# Designing a minibinder for an FkbM methyltransferase domain

The target is a bacterial methyltransferase FkbM domain-containing protein, and the sequence used here may be one domain of it. The site spans a helical surface, a β-strand region and the neighboring loops.

Target sequence: MDIEGAELSALKGAAQTIATHAPKLAICMYHKKQDFITIPQFILSLNPKYKLYLRNRNPLAEDTILLAKL

Starting minibinder, 75 residues: PIRKEVIIDGILFIFDIDTRNEEIIAYIEDSDGEAFLVMALADDEIEFNPNVPISKSQRIKAERIIKLYGKKYLN

Folding the sequences together gives this model.
Amino acid sequence: MDIEGAELSALKGAAQTIATHAPKLAICMYHKKQDFITIPQFILSLNPKYKLYLRNRNPLAEDTILLAKL
Amino acid sequence: PIRKEVIIDGILFIFDIDTRNEEIIAYIEDSDGEAFLVMALADDEIEFNPNVPISKSQRIKAERIIKLYGKKYLN
């Protein structure tokens, strides 16, 4: 899921699927303040068993990806 | 951006402090190079990853540290 500035809205639109099937999620985290608060918070509200990982953890690159999977 | 590295009970915690966006991201790396999100701080809120493989003591110490960095670098 790689929609600039719309990641939370896209997650909300898929909430039933996420809660039901717990798919692997990949979310770009580099364009909105508090993405690292609100997006993990929402994912865990749908399934508290998700494990959260980071890719491209260089803040200078501004392309960190949050990976969520069981 | 400011990067702080702190060893807590034998594990290296990395705090990436983004003064422009006023946030701090804390994570650890396992032996395979996987980076596990530990917690994030923004607007005086802290969100924890409850499934990160750290002890309760490590979580408490890391929480204290991220709050201190927030006061020092984001205020």
């Amino acid at each position: 899921m790689d929609i600039e500035g719309a990641e939370l809205s896209a997650l909300k639109g898929a909430a039933q699927t996420i809660a039901t099937h717990a798919p692997k999620l990949a979310i770009c985290m580099y364009h909105k303040k508090q993405d690292f608060i609100t997006i993990p918070q929402f994912i865990l509200s749908l399934n508290p068993k998700y494990k959260l990982y980071l890719r491209n953890r260089n803040p200078l690159a501004e392309d960190t990806i949050l990976l969520a999977k069981l | 951006p400011i990067r702080k590295e702190v060893i807590i009970d034998g594990i290296l915690f990395i705090f990436d402090i983004d003064t422009r966006n006023e946030e701090i991201i804390a994570y650890i790396e396992d032996s395979d190079g996987e980076a596990f999100l530990v917690m994030a701080l923004a607007d005086d809120e802290i969100e924890f990853n409850p499934n990160v493989p750290i002890s309760k003591s490590q979580r408490i110490k890391a929480e204290r540290i991220i709050k201190l960095y927030g006061k020092k670098y984001l205020n």

All structures and binding effects described here are computed rather than measured. Each round mutates the binder and is compared with the best design so far, initially the starting sequence.

## The binder's strands, helix and loop

Round 1. What does Y27H, in strand 3, do to binding?

Prediction: It is computed to be unfavorable and is dropped. Histidine offers a smaller, more polar ring than tyrosine, but neither design can be placed reliably on the target, so contacts cannot explain the loss.

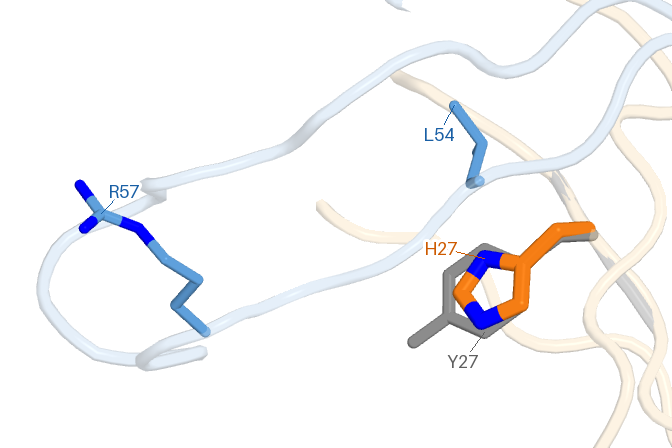
Y27H with target L54 and R57, showing the old side chain in gray, the new one in orange and target residues in blue. Here and below, any dashes link polar atoms that lie close in one sampled model; the text follows the consensus of the predictions, so the two can differ.

Round 2. How does R64K, in helix 1, compare?

Prediction: Predicted binding is essentially unchanged, and the starting design stays. The swap preserves a positive charge, and the binder's placement remains uncertain with either residue.

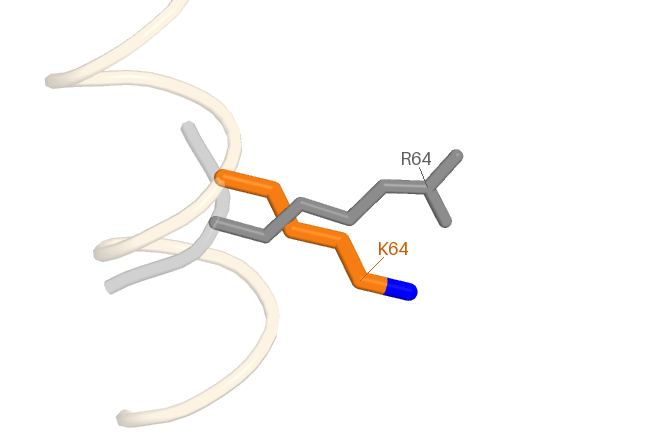
R64K, with no target residue close enough to draw.

Round 3. What follows from the loop mutation N51Y?

Prediction: It scores below the starting design and is set aside. A bulky aromatic group replaces a small amide, but without a dependable model of either complex the cause is unclear.

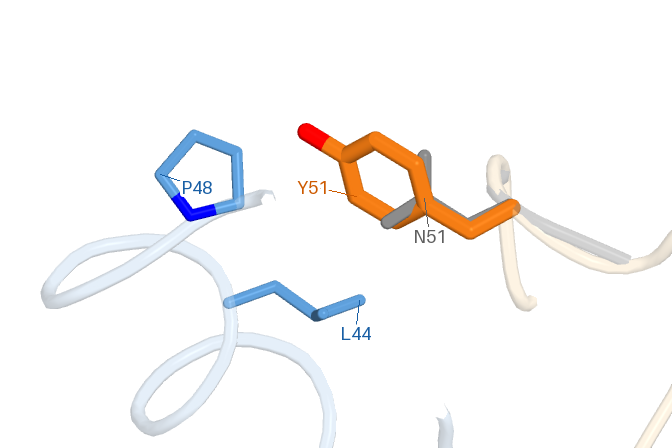
N51Y with target L44 and P48, the old binder laid onto the new pose.

Round 4. What if I25V in strand 3 is combined with F36V in strand 4?

Prediction: Computed binding goes up, and both mutations are carried forward. The binder now takes a well-defined position, with its V25 against target F36 and its V36 against target Y53. Both side chains shrink while staying hydrophobic, which may let the binder's sheet settle closer to these rings. Neither mutation is tested alone.

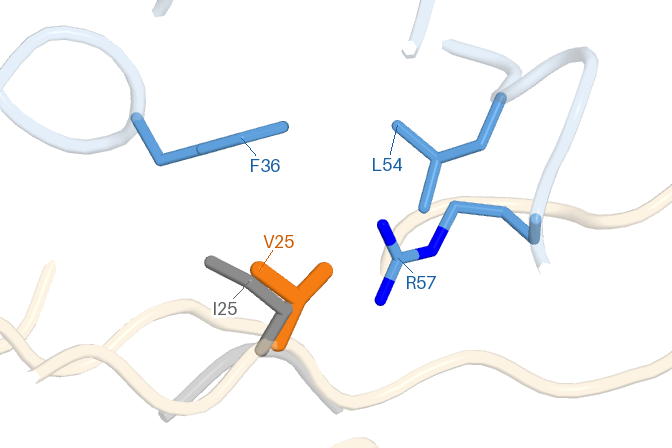
I25V with target F36, L54 and R57.

## The target's strand edge and flanking loops

Round 5. How do the loop mutations P1W and N51D fare together?

Prediction: Predicted binding is greatly reduced, and neither is kept. Binder P1 rests on target P59 and L60, while binder N51 hydrogen-bonds to the backbone of target P48 and Y50. The mutant has no reliable placement. Aspartate lacks asparagine's side-chain hydrogen-bond donor, and tryptophan is much larger than proline, so either could be responsible.

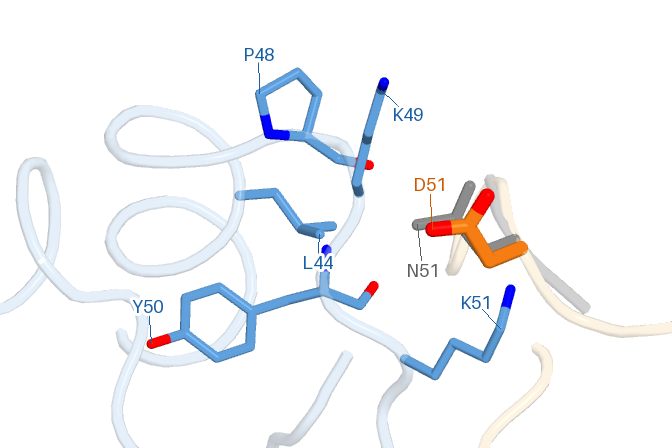
N51D with target L44, P48, K49, Y50 and K51.

Round 6. What is the effect of L37W in strand 4 with D43Y in the following loop?

Prediction: The pair is predicted to be deleterious and is discarded. Binder L37 makes a main-chain hydrogen bond with target L52, as paired strands do, and its side chain lies against target L52 and L54. Binder D43 touches target Q34. After mutation, the docking becomes uncertain. Tryptophan may crowd the strand pairing, although replacing the loop's small acid could also matter.

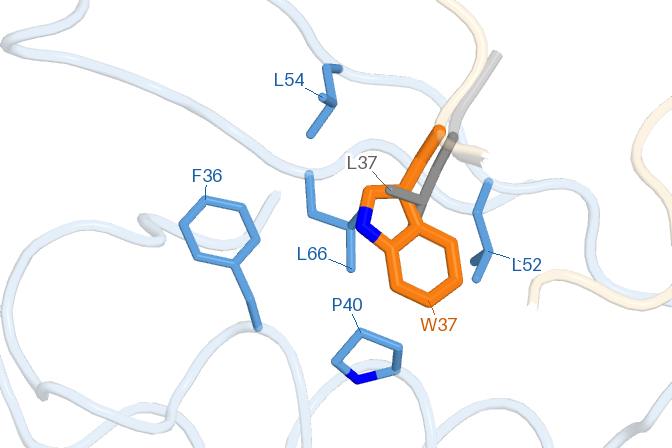
L37W with target F36, P40, L52, L54 and L66.

Round 7. What happens with N51K alone?

Prediction: Computed binding goes down, so N51 stays. Its amide bonds to the backbone of target P48 and Y50, whereas the lysine variant cannot be positioned with confidence. Given the tyrosine and aspartate variants too, a reasonable inference is that this spot suits a short, neutral hydrogen-bonding group.

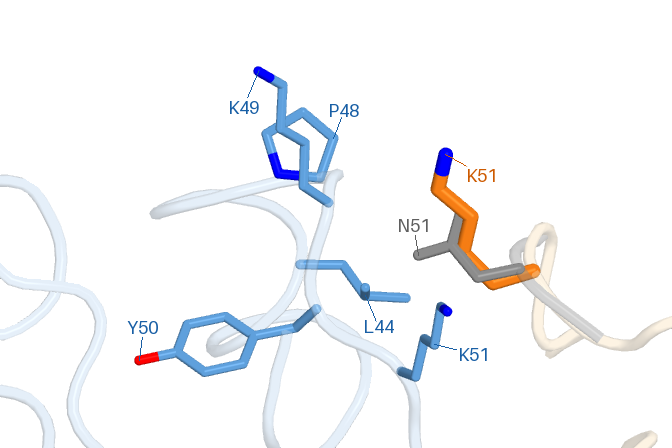
N51K with target L44, P48, K49, Y50 and K51.

## The target's helix and the strand beside it

Round 8. How does E23V, in strand 3, affect the design?

Prediction: Predicted binding is improved, and V23 joins the best design so far. Both glutamate and valine contact target F36, but valine is nonpolar and favors strands, so it probably makes a better neighbor for the ring. Contacts also shift nearby. Binder A42 now meets target I37, and binder D43 gains a salt bridge to target K33. Target Q34 loses its packing with binder D43 and its hydrogen bond with binder E45.

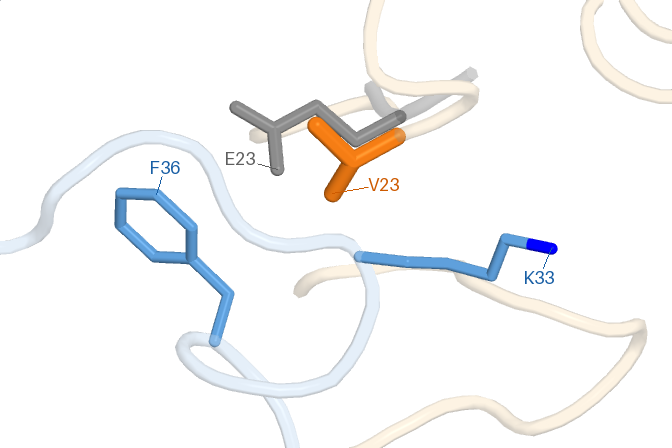
E23V with target K33 and F36.

Round 9. What comes of pairing Y27E in strand 3 with the loop mutation N49V?

Prediction: The variant scores far below the best design so far and is dropped. Binder Y27 lies against target L54 and R57 and hydrogen-bonds to that arginine, while binder N49 touches target L52. No trustworthy complex emerges for the mutant. Glutamate could in principle pair with arginine, but it may put an unwelcome charge beside the leucine. The share due to N49V is unknown.

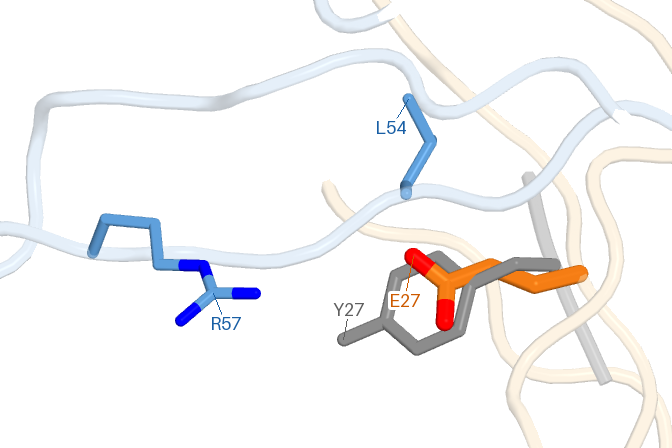
Y27E with target L54 and R57.

Round 10. What do D30Y in strand 3 and L37Y in strand 4 do?

Prediction: Together they are predicted to be neutral, and they are not adopted. Binder Y30 leans on target Y53, which D30 only grazes. Binder Y37 keeps leucine's main-chain bond and its contacts with target L52 and L54, while reaching target P40 and hydrogen-bonding to the backbone of target F36. Binder G33 gains a main-chain bond to target N56, but binder E34 leaves target Y53. Added contacts need not mean stronger predicted binding.

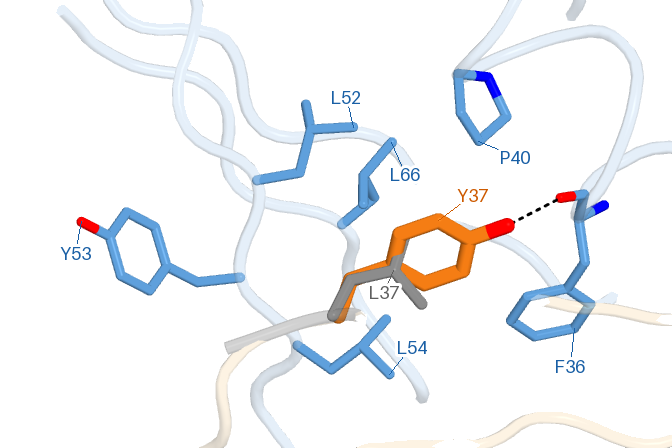
L37Y with target F36, P40, L52, Y53, L54 and L66.

Round 11. How does the design respond to E45Q and E47F, both in strand 5?

Prediction: The pair is computed to be strongly favorable, and both are retained. Binder position 45 only brushes target Q34 and I37, before and after. Binder E47 contacts target I37 and Q41, and F47 extends this to target P40, L44 and L52. Covering that largely hydrophobic patch with a ring instead of a carboxylate is a plausible explanation, though removing the charge at position 45 may contribute, and the two effects are not separated.

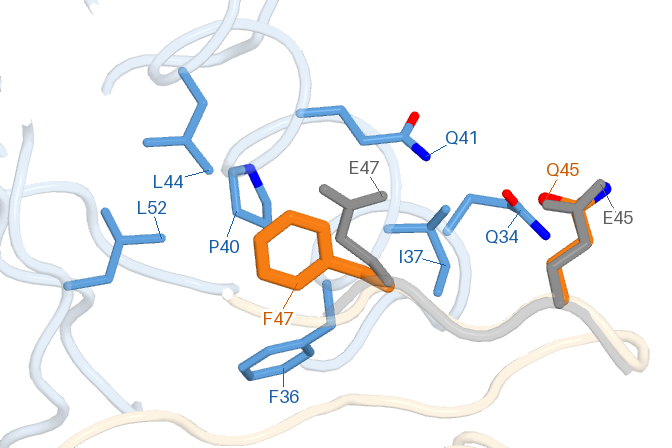
E47F and E45Q with target Q34, F36, I37, P40, Q41, L44 and L52.

## Around target F36 and L54, and the periphery

Round 12. What results from P1M at the N-terminus with V25I in strand 3?

Prediction: Computed binding stays about level, so P1 and V25 remain. Binder M1 keeps proline's contact with target P59 but not L60, and I25 meets target F36 as valine does. This tolerance of isoleucine hints that F36V matters more in round 4, although the surrounding sequence differs.

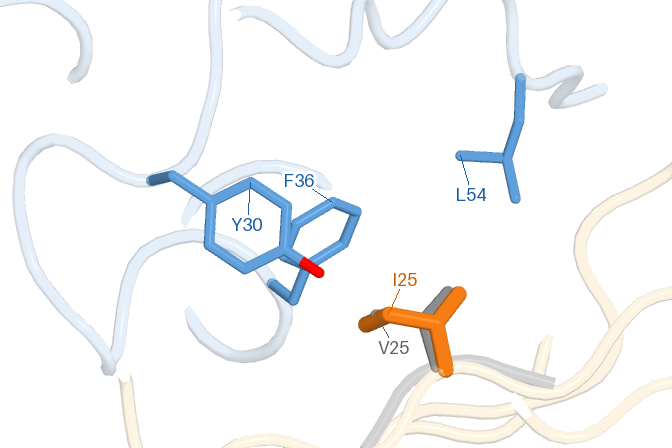
V25I with target Y30, F36 and L54.

Round 13. Where do E22L and V25L, both in strand 3, leave the design?

Prediction: They score about even with the best design so far and are not kept. Binder E22 forms a salt bridge with target K33, which L22 scarcely reaches. Binder L25 retains the contact with target F36 and adds target L54. A loss and a gain may cancel, or both may be small.

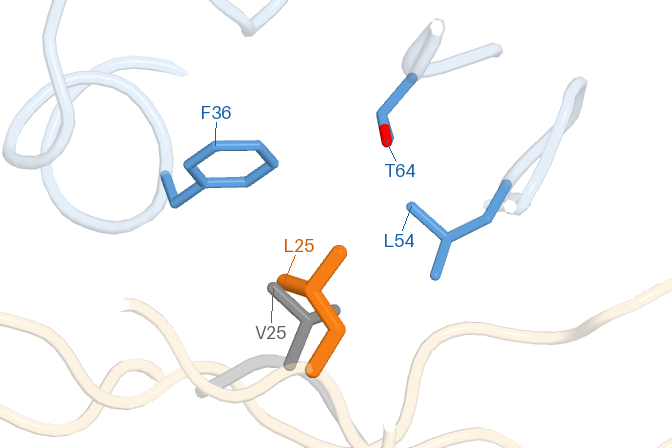
V25L with target F36, L54 and T64.

Round 14. What about V25Y in strand 3 with A40Y in strand 4?

Prediction: Predicted binding is reduced, and the pair is rejected. Binder V25 and A40 both sit against target F36. Binder Y25 instead contacts target L54 and T64, hydrogen-bonding to the threonine, while Y40 spreads over target M29, F36, P40 and L54. These contacts do not themselves explain the decline. Two large rings may crowd the space or bury polar hydroxyls at a cost.

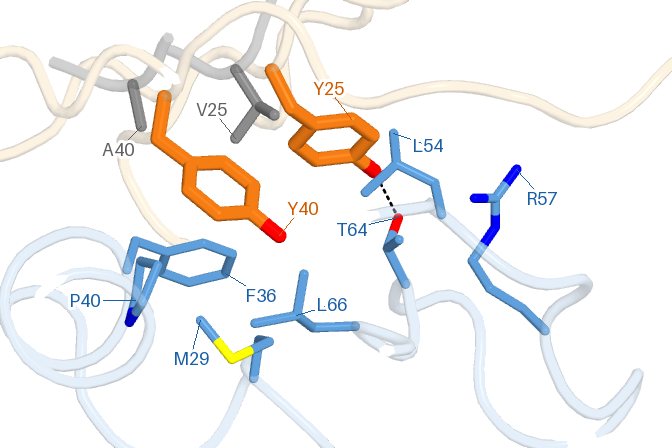
A40Y and V25Y with target M29, F36, P40, L54, R57, T64 and L66.

Round 15. How does Y27R, in strand 3, fare?

Prediction: It is predicted to be neutral, and Y27 stays. The tyrosine contacts target L54 and R57, whereas arginine keeps only L54, and binder P1 also loses target P59. Arginine's long aliphatic stem may stand in for the ring against the leucine.

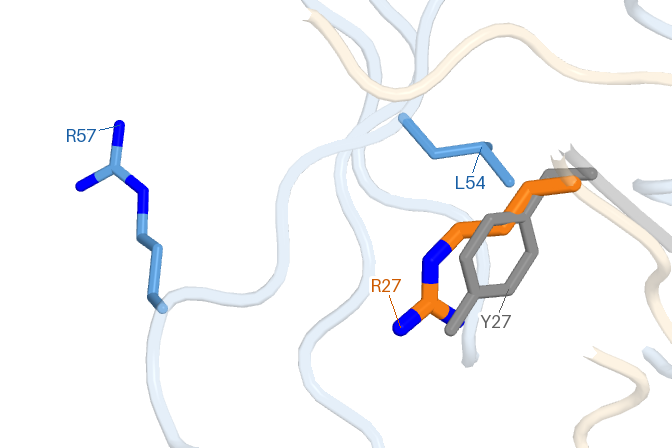
Y27R with target L54 and R57.

Round 16. What do V52A in a loop and K56D in helix 1 do together?

Prediction: Predicted binding is about the same, and neither is carried forward. Neither binder position touches the target consistently, before or after, which probably explains why even a charge reversal is tolerated.

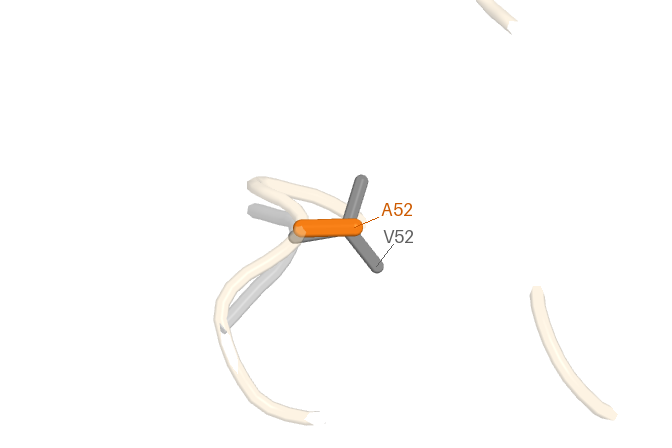
V52A, with no target residue close enough to draw.

Round 17. What happens when Y27F removes a hydroxyl from strand 3?

Prediction: The variant scores roughly level with the best design so far, which keeps Y27. Binder F27 holds the contact with target L54 but gives up R57. Tyrosine, phenylalanine and arginine all reach that leucine, so covering it appears more important than contacting target R57. Histidine and glutamate may do this less well, though their results are harder to interpret.

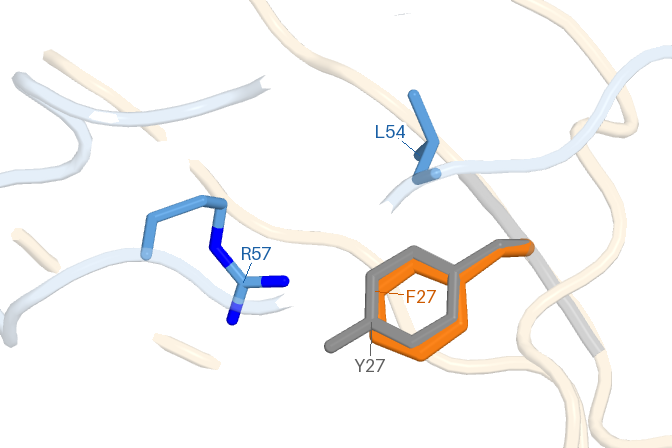
Y27F with target L54 and R57.

## The whole interface

The best design overall is the one from round 11. It carries E23V, I25V, F36V, E45Q and E47F, scores far above the start, and has a confidently predicted interface.

Final sequence: PIRKEVIIDGILFIFDIDTRNEVIVAYIEDSDGEAVLVMALADDQIFFNPNVPISKSQRIKAERIIKLYGKKYLN

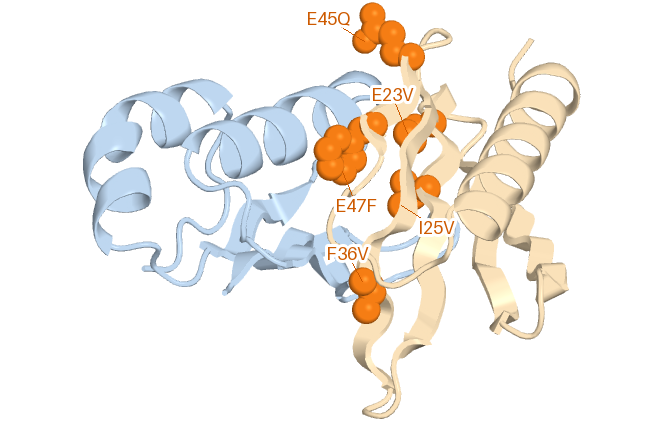
The final complex, with the target in pale blue, the binder in pale orange and side chains that differ from the start as orange spheres.

The predictions favor a binder that pairs with the target's strand and covers the adjacent helix with nonpolar side chains. Binder A35 and L37 make main-chain bonds to target L54 and L52, respectively, with a compact V36 against target Y53. Along the helix, the favored design places aromatic F47 on the patch around target I37, P40 and L44, with neutral Q45 nearby. Small hydrophobic residues at binder positions 23, 25 and 40 surround target F36, and position 25 appears to accept isoleucine or leucine as well.

Binder position 27 seems to need enough nonpolar surface to cover target L54, and position 51 favors asparagine, which bonds to the target's loop backbone. Binder E22 and D43 form modelled salt bridges with target K33, as does binder E29 with target R57, though their individual value is untested.

The predictions argue against glutamate at binder position 23, lysine at 51 and, less certainly, tyrosine at 51 or histidine at 27. They also disfavor the pairs L37W with D43Y and V25Y with A40Y, and most strongly P1W with N51D and Y27E with N49V.